Side-chain replacements in a minibinder against a phage tail assembly chaperone

The target is a phage tail assembly chaperone from Castellaniella.

Target sequence: MAIKLEPNPTFRATVTIQPPGDGKPFDIDCEFRHKTTEQRDEFAKSTKNDLDAVREILVGWKDDAVPYSDDVLATLIGNYPSAAVAFVGTYLRELMGARRGN

Starting binder: GEEEKELPEEEKEARAFFFFRIIYQTALDIYDEYRSSDGGEKEEFKSMLLQMIDYLLDLIIEDIEENGGKISEKTEEIRKEAKKLKELVQ

Predicted starting complex, target first:
């Protein structure tokens, strides 16, 4: 393929969910929707709540035991207050190119 | 009716503050990683942190401009905290 003037519509990233209190963190192998800078600004202005924010950027994830669905996502976000920050934060970090330490 | 393009002002403020809060929390998480790292990783976290803070501050400026120069007390607090965080890292 030649130089891509448009990025792939999605990209993969691992999201780490930190349960509250004494819970062991766990990873989710996610697929995110690519957004241009203009699309990202519109996303920021249109966001209504945690679930809507994550739905705007998350295509799905790979997990044999817990397949992705809108209902499962809603349950996850409801059970883990930090989940939306984890999804959105990982997404923003990937767009900015920062690498998490080891 | 009122289903034009505008939401009630209270709802617009809640939406804007909600996203600013998420970005600020992400910046705080990166700051913790920055403090806990050394060498090249520390420089990478610093760069990402400054970019995240600048992104947040730019979005707040746009929100102020779209709302006739008004800024909510909650958003002003985040703006001040983000600026303090930027100074701590530089």
């Amino acid at each position: 393929m030649a130089i891509k003037l448009e990025p792939n519509p999605t990209f993969r990233a691992t999201v780490t969910i930190q349960p509250p209190g004494d819970g062991k963190p766990f990873d989710i192998d996610c697929e995110f929707r690519h957004k241009t800078t203009e699309q990202r600004d519109e996303f920021a202005k249109s966001t209504k709540n945690d679930l809507d924010a994550v739905r705007e950027i998350l295509v799905g994830w790979k997990d044999d035991a817990v397949p992705y669905s809108d209902d499962v996502l809603a349950t996850l976000i409801g059970n883990y207050p930090s989940a939306a920050v984890a999804f959105v934060g990982t997404y923003l970090r990937e767009l900015m190119g920062a690498r998490r330490g080891n | 009716g009122e289903e034009e393009k505008e939401l009630p002002e209270e709802e617009k403020e809640a939406r804007a503050f909600f996203f600013f809060r998420i970005i600020y929390q992400t910046a705080l998480d990166i700051y913790d990683e920055y403090r806990s790292s050394d060498g090249g990783e520390k420089e990478e976290f610093k760069s990402m942190l400054l970019q995240m803070i600048d992104y947040l501050l730019d979005l707040i400026i746009e929100d102020i401009e779209e709302n006739g120069g008004k800024i909510s007390e909650k958003t002003e607090e985040i703006r001040k905290e983000a600026k303090k965080l930027k100074e701590l890292v530089q």

Every structure and binding outcome here was computed, and none was measured.

The first step made F18->Y and I22->Y in the binder's first helix. F18 had touched the target's T47, N49, D50 and A53, and I22 its V85 and V88. Predicted affinity stayed about level, so the starting design remained the baseline. Both tyrosines hydrogen-bonded to the target's D50, but the binder's Y55 and L59 lost contacts, which may have offset the gain.

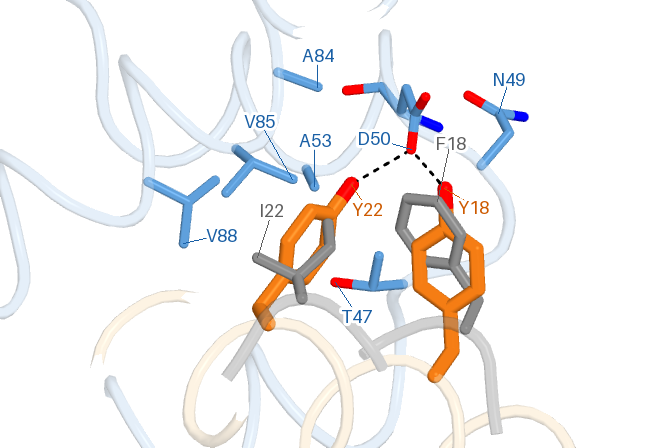
F18->Y and I22->Y near the target's D50, V85 and V88, with old side chains gray, new ones orange and target residues blue. Dashes in these pictures mark polar contacts in a single prediction; the text follows the consensus of the predictions, so the two can differ.

Next came R15->L and E44->W. R15 had rested against the target's loop residues T47 and K48, while E44, in the second helix, had no steady partner. This variant was predicted to bind more loosely and was dropped. W44 reached the target's R100, but L15 kept only K48. A shorter, nonpolar side chain may suit that polar loop poorly, though either replacement could have been responsible.

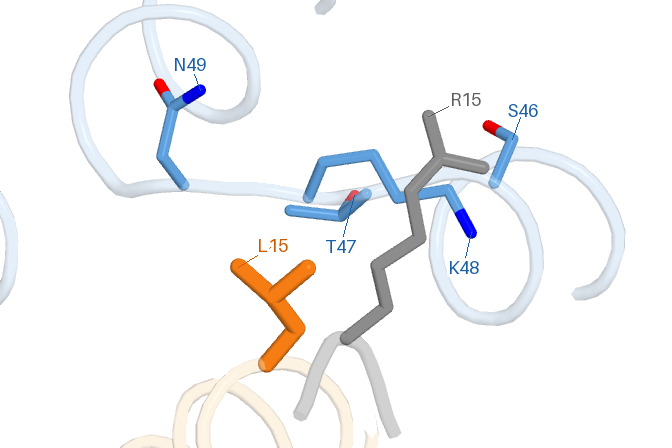
R15->L beside the target's T47 and K48.

Step three paired R15->Q, at the same loop, with E66->D, where the glutamate had a salt bridge to the target's K45. The computation suggested essentially unchanged binding, and the baseline stood. D66 kept the bridge. Q15 lost T47 just as leucine had, so that loss alone probably did not explain the previous result.

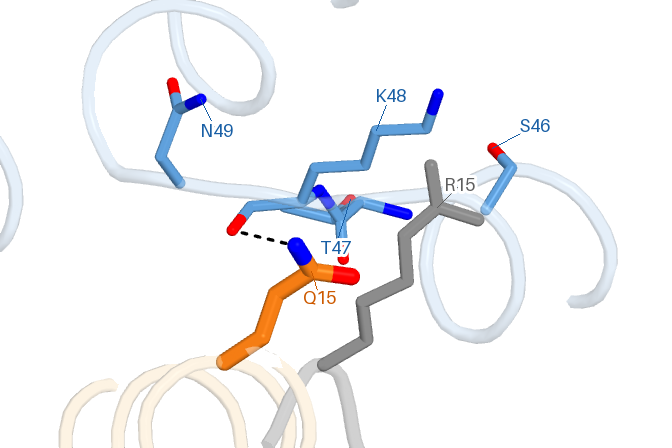
R15->Q beside the target's T47 and K48.

Step four combined F18->M, at the target's T47 to A53 stretch, with M48->E, where the methionine had lain against the target's R93 and M96. The pair strengthened predicted binding and became the baseline. M18 touched only T47 and N49, while E48 formed a salt bridge with R93. Giving that arginine an acidic partner plausibly helped, but neither replacement was tested alone.

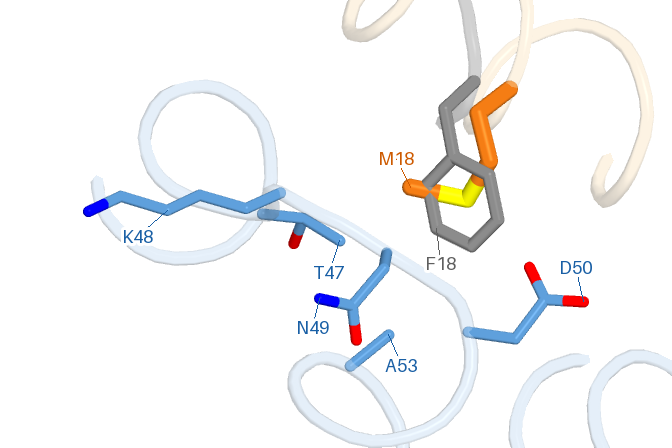
F18->M near the target's T47, N49, D50 and A53.

Then came R15->K and T26->I. In this baseline R15 touched the target's K48, and T26 its G89 and R93. Modelled affinity fell, and neither was kept. K15 shifted to T47, and I26 added V88. Lysine has fewer hydrogen-bonding options than arginine, and isoleucine may have crowded the helix surface at G89, but the two effects could not be separated.

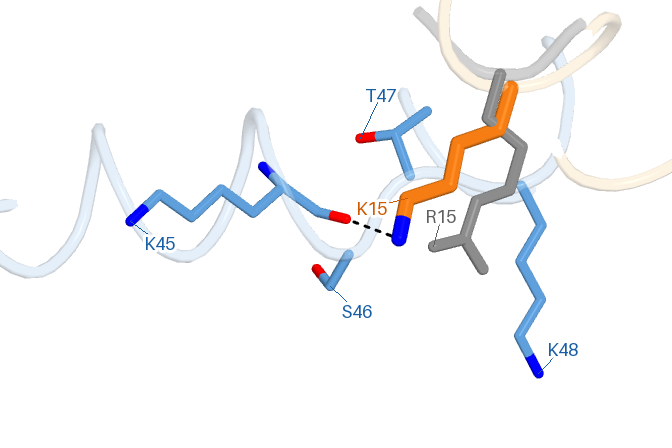
R15->K beside the target's T47 and K48.

Step six was I30->Y alone, at a first-helix position that leaned on the target's R93. The variant was expected to bind far more loosely and was discarded. It could not be placed reliably on the target, so there were no new contacts to interpret. Perhaps the ring was too large for the space beside R93.

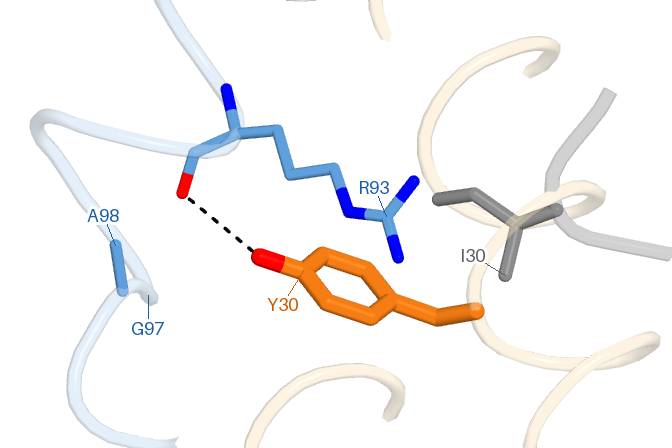
I30->Y near the target's R93, G97 and A98.

Step seven made Q51->E and Y55->F in the second helix. Q51 had hydrogen-bonded to the target's R100, and Y55 had touched its M96. The prediction pointed to better binding, and both entered the baseline. E51 now lay against M96, F55 contacted R40, A44 and M96, and the binder's L59 and E62 engaged the target's K45. Losing the hydroxyl may have let the helix settle closer, and the added negative charge may have suited this arginine-rich region.

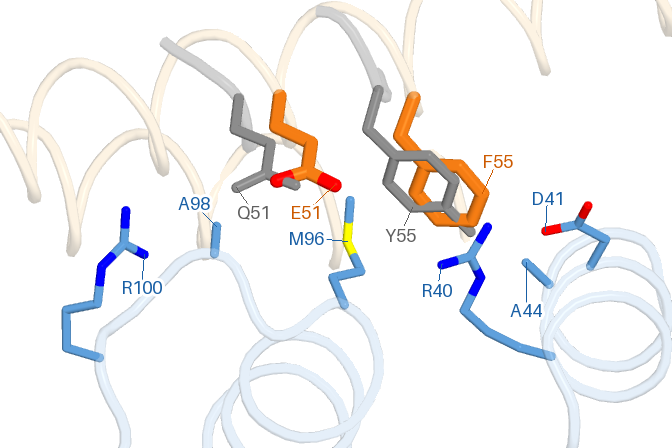
Y55->F and Q51->E among the target's R40, A44, M96 and R100.

Next was A16->K, where the alanine had only grazed the target's T47. It strengthened modelled binding and was carried forward. The lysine also made little contact, but the binder's K12 gained T47 and its R15 gained N49. The benefit was probably indirect, through how the first helix sat against the loop.

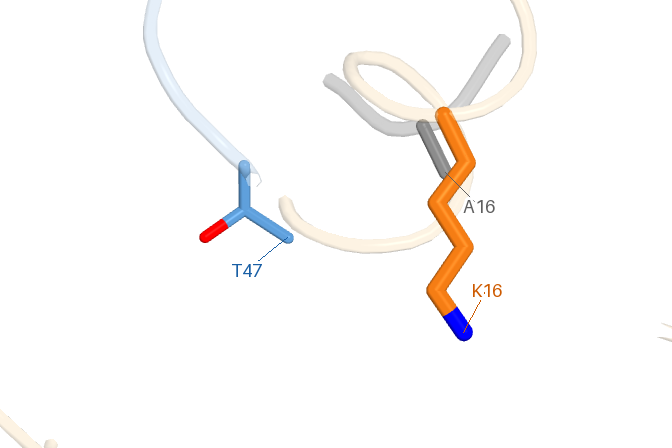
A16->K near the target's T47.

Step nine tried I23->V, at a first-helix position just brushing the target's L92. Computed affinity held roughly steady, and isoleucine stayed. Valine brushed L92 too, with small contact gains and losses elsewhere, suggesting that the extra carbon mattered little.

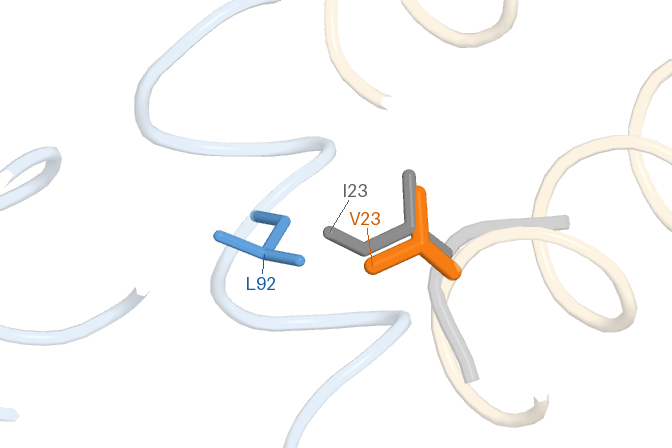
I23->V beside the target's L92.

Step ten combined R15->E with I30->H. By then R15 hydrogen-bonded to the backbone of the target's T47 and also touched K48 and N49, while I30 still met R93. Predicted binding was far looser, and the pair was rejected. No dependable bound arrangement emerged. Glutamate could not donate arginine's hydrogen bond, and histidine put another ring where tyrosine had fared badly, so either might have been enough.

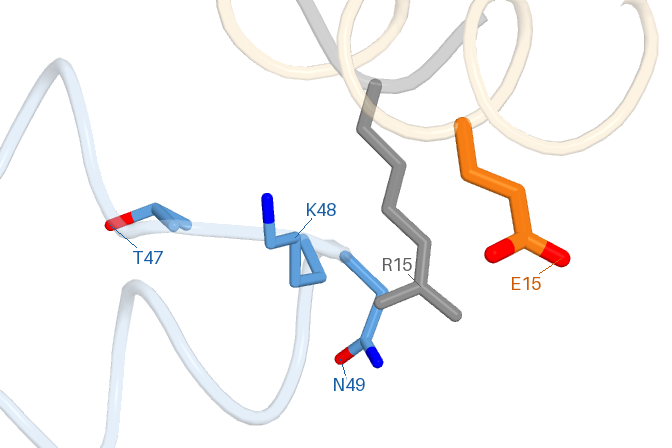
R15->E at the target's T47, K48 and N49.

Then came K12->T and L59->F. K12 had touched the target's T47, and L59 its A44 and K45. The model suggested poorer binding, leaving the baseline in place. T12 kept T47 and F59 added D41, but the binder's M18 lost N49 and D50. The bulkier ring may have shifted the binder, although the threonine could also have contributed.

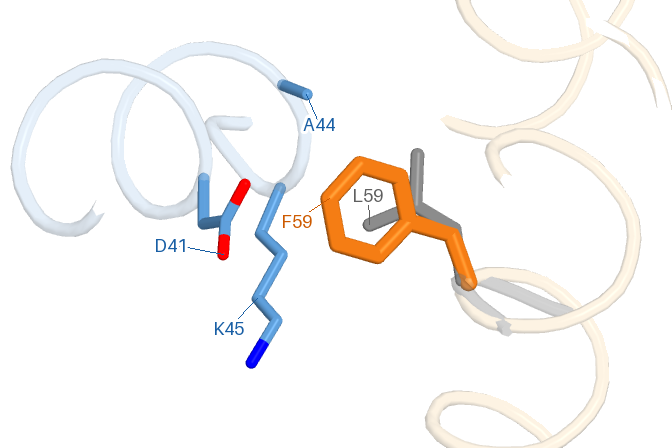
L59->F against the target's D41, A44 and K45.

Step twelve made E44->Q, at a position without a steady contact, and E62->D, at a salt bridge to the target's K45. These left predicted binding about the same and were not adopted. Q44 skimmed the target's R100 and N102, and the binder's E51 gained a bridge to R99. D62 kept its bridge, so K45 appeared to accept either acid.

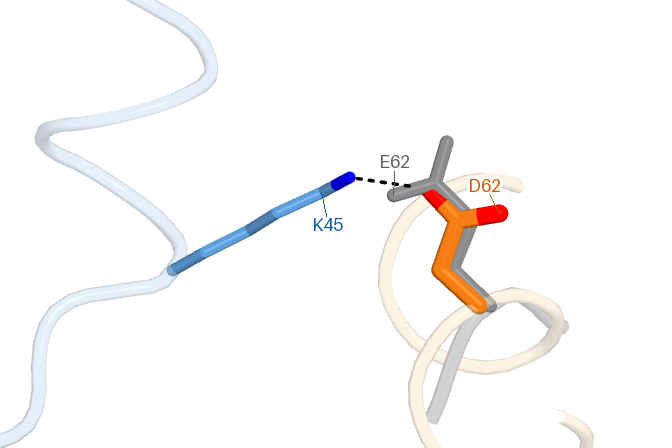
E62->D beside the target's K45.

Step thirteen paired E62->D, again at the K45 bridge, with F19->M, where the ring had touched the target's F43, A44 and A53. Predicted affinity rose, and both joined the baseline. D62 held the bridge, while M19 kept F43 and A44 and gave up A53. Flexible methionine may have fitted this hydrophobic patch more comfortably. The previous step hinted that D62 did little, but M19 was never tested without it.

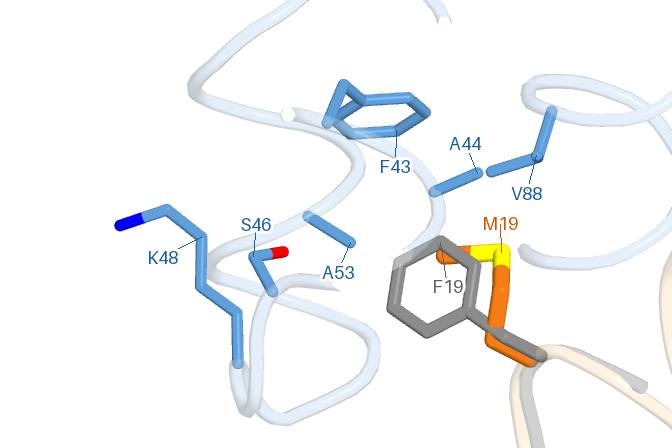
F19->M near the target's F43, A44 and A53.

Next came E51->K and F55->M. E51 had rested on the target's M96, and F55 on its R40, A44, L92 and M96. The variant was modelled as a looser binder and set aside. K51 hardly reached M96, and M55 lost A44. Reduced packing, a positive charge near the target's R99 and R100, or both could explain it.

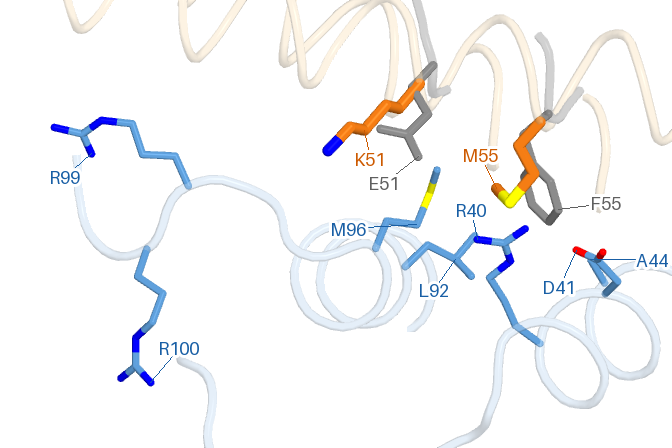
F55->M and E51->K near the target's A44, L92, M96 and R100.

Step fifteen was I23->R, where the isoleucine now sat against the target's L92. The calculation indicated much poorer binding, so isoleucine was retained. R23 touched A44 and L92, but the binder's R15 lost its backbone hydrogen bond, and K16 and M18 lost loop contacts. A long, charged side chain in this hydrophobic spot probably displaced the first helix.

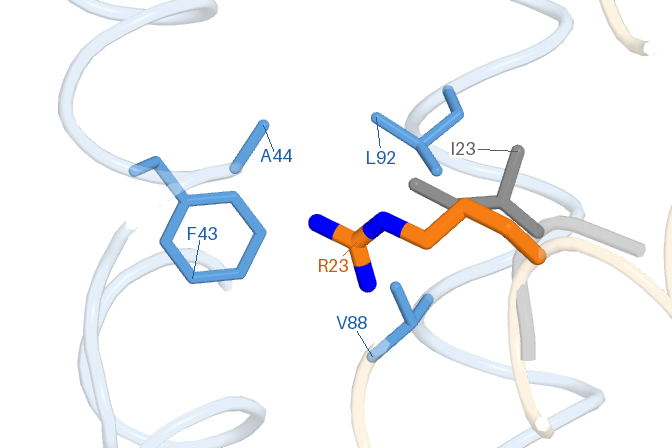
I23->R among the target's F43, A44, V88 and L92.

Step sixteen combined E4->Q, in a binder loop with no steady target contact, and E48->Y, at the salt bridge to the target's R93. The pair greatly weakened predicted binding and was dropped. Q4 still had no partner, while Y48 touched M96, G97 and R100 and lost the bridge. That loss, perhaps with the added bulk, seemed the likeliest cause and fitted the result of step four.

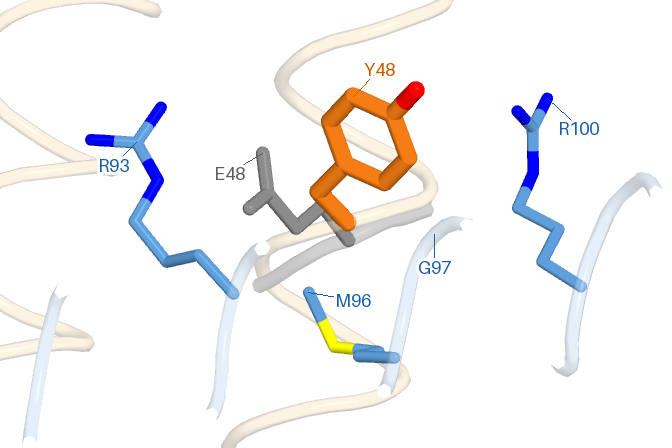
E48->Y near the target's R93, M96, G97 and R100.

Then came G40->E and F45->Y in the second helix. G40 had no steady contact, and F45 only grazed the target's R93. Expected affinity stayed about level, and neither was kept. E40 found no partner and Y45 still only grazed R93, consistent with both lying outside the main interface.

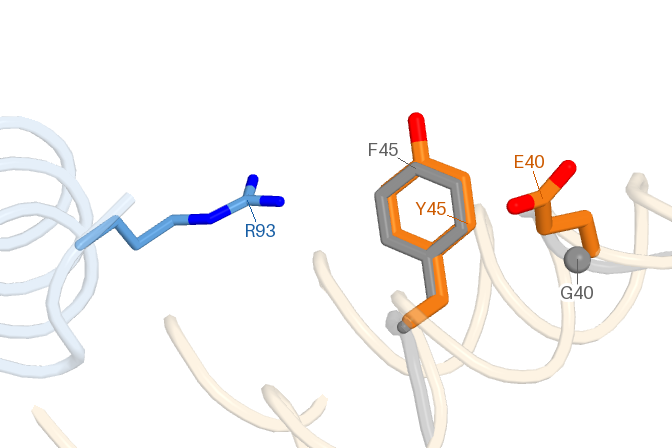
F45->Y and G40->E, with the target's R93.

Step eighteen tried G40->E with K46->R, both at binder positions lacking steady target contacts. The variant was predicted to bind much like the baseline, which was retained. Neither new side chain engaged the target, which likely explained the indifference.

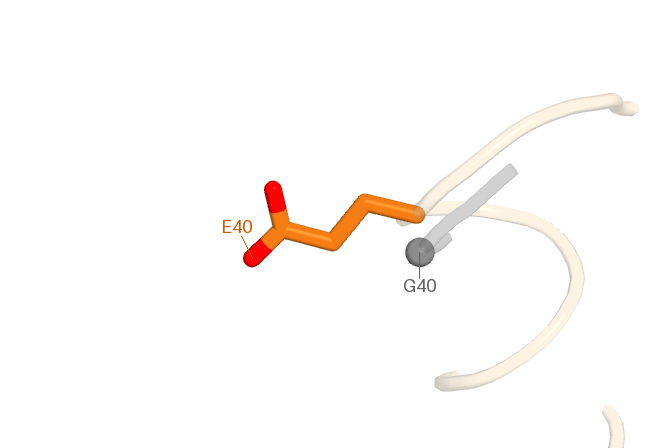
G40->E, with no target residue close enough to draw.

The best design overall was the baseline from step thirteen, carrying A16->K, F18->M, F19->M, M48->E, Q51->E, Y55->F and E62->D. It was predicted to bind far better than the starting design, with a confidently modelled interface.

Final binder: GEEEKELPEEEKEARKFMMFRIIYQTALDIYDEYRSSDGGEKEEFKSELLEMIDFLLDLIIDDIEENGGKISEKTEEIRKEAKKLKELVQ

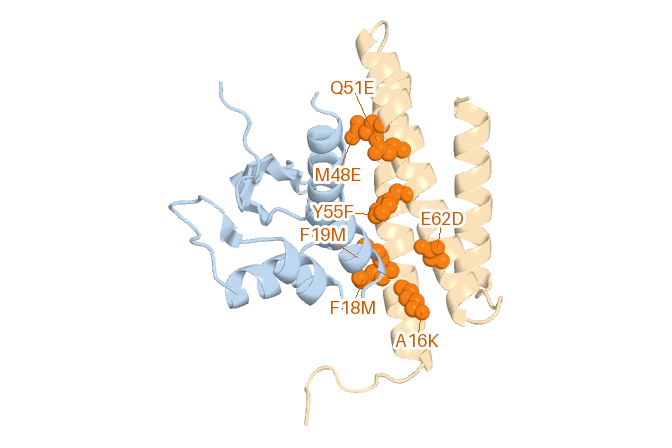
The whole final complex, with the target pale blue, the binder pale orange and the side chains that differ from the start as orange spheres.

For this target, the predictions favor a hydrophobic center flanked by acids. The center used the binder's M19 against the target's F43 and A44, I22 against V85 and V88, I23 against L92, and M52 and F55 against L92 and M96, with L59 at A44 and K45. The target's R93 took salt bridges from the binder's E33 and E48, with T26 and I30 alongside. Its K45 accepted aspartate or glutamate at binder position 62, and glutamate was favored at 51, near its M96 and R100. Along the target's T47 to D50 stretch, the favored binder residues were R15, K16 and M18, though glutamine was tolerated at 15 earlier on.

The predictions most clearly argue against arginine at binder position 23, tyrosine at 30 and trading the acid at 48 for tyrosine. Leucine, lysine or glutamate at 15, isoleucine at 26, histidine at 30, lysine at 51, methionine at 55 and phenylalanine at 59 also appeared in poorer variants, but only in pairs, so those warnings are less certain.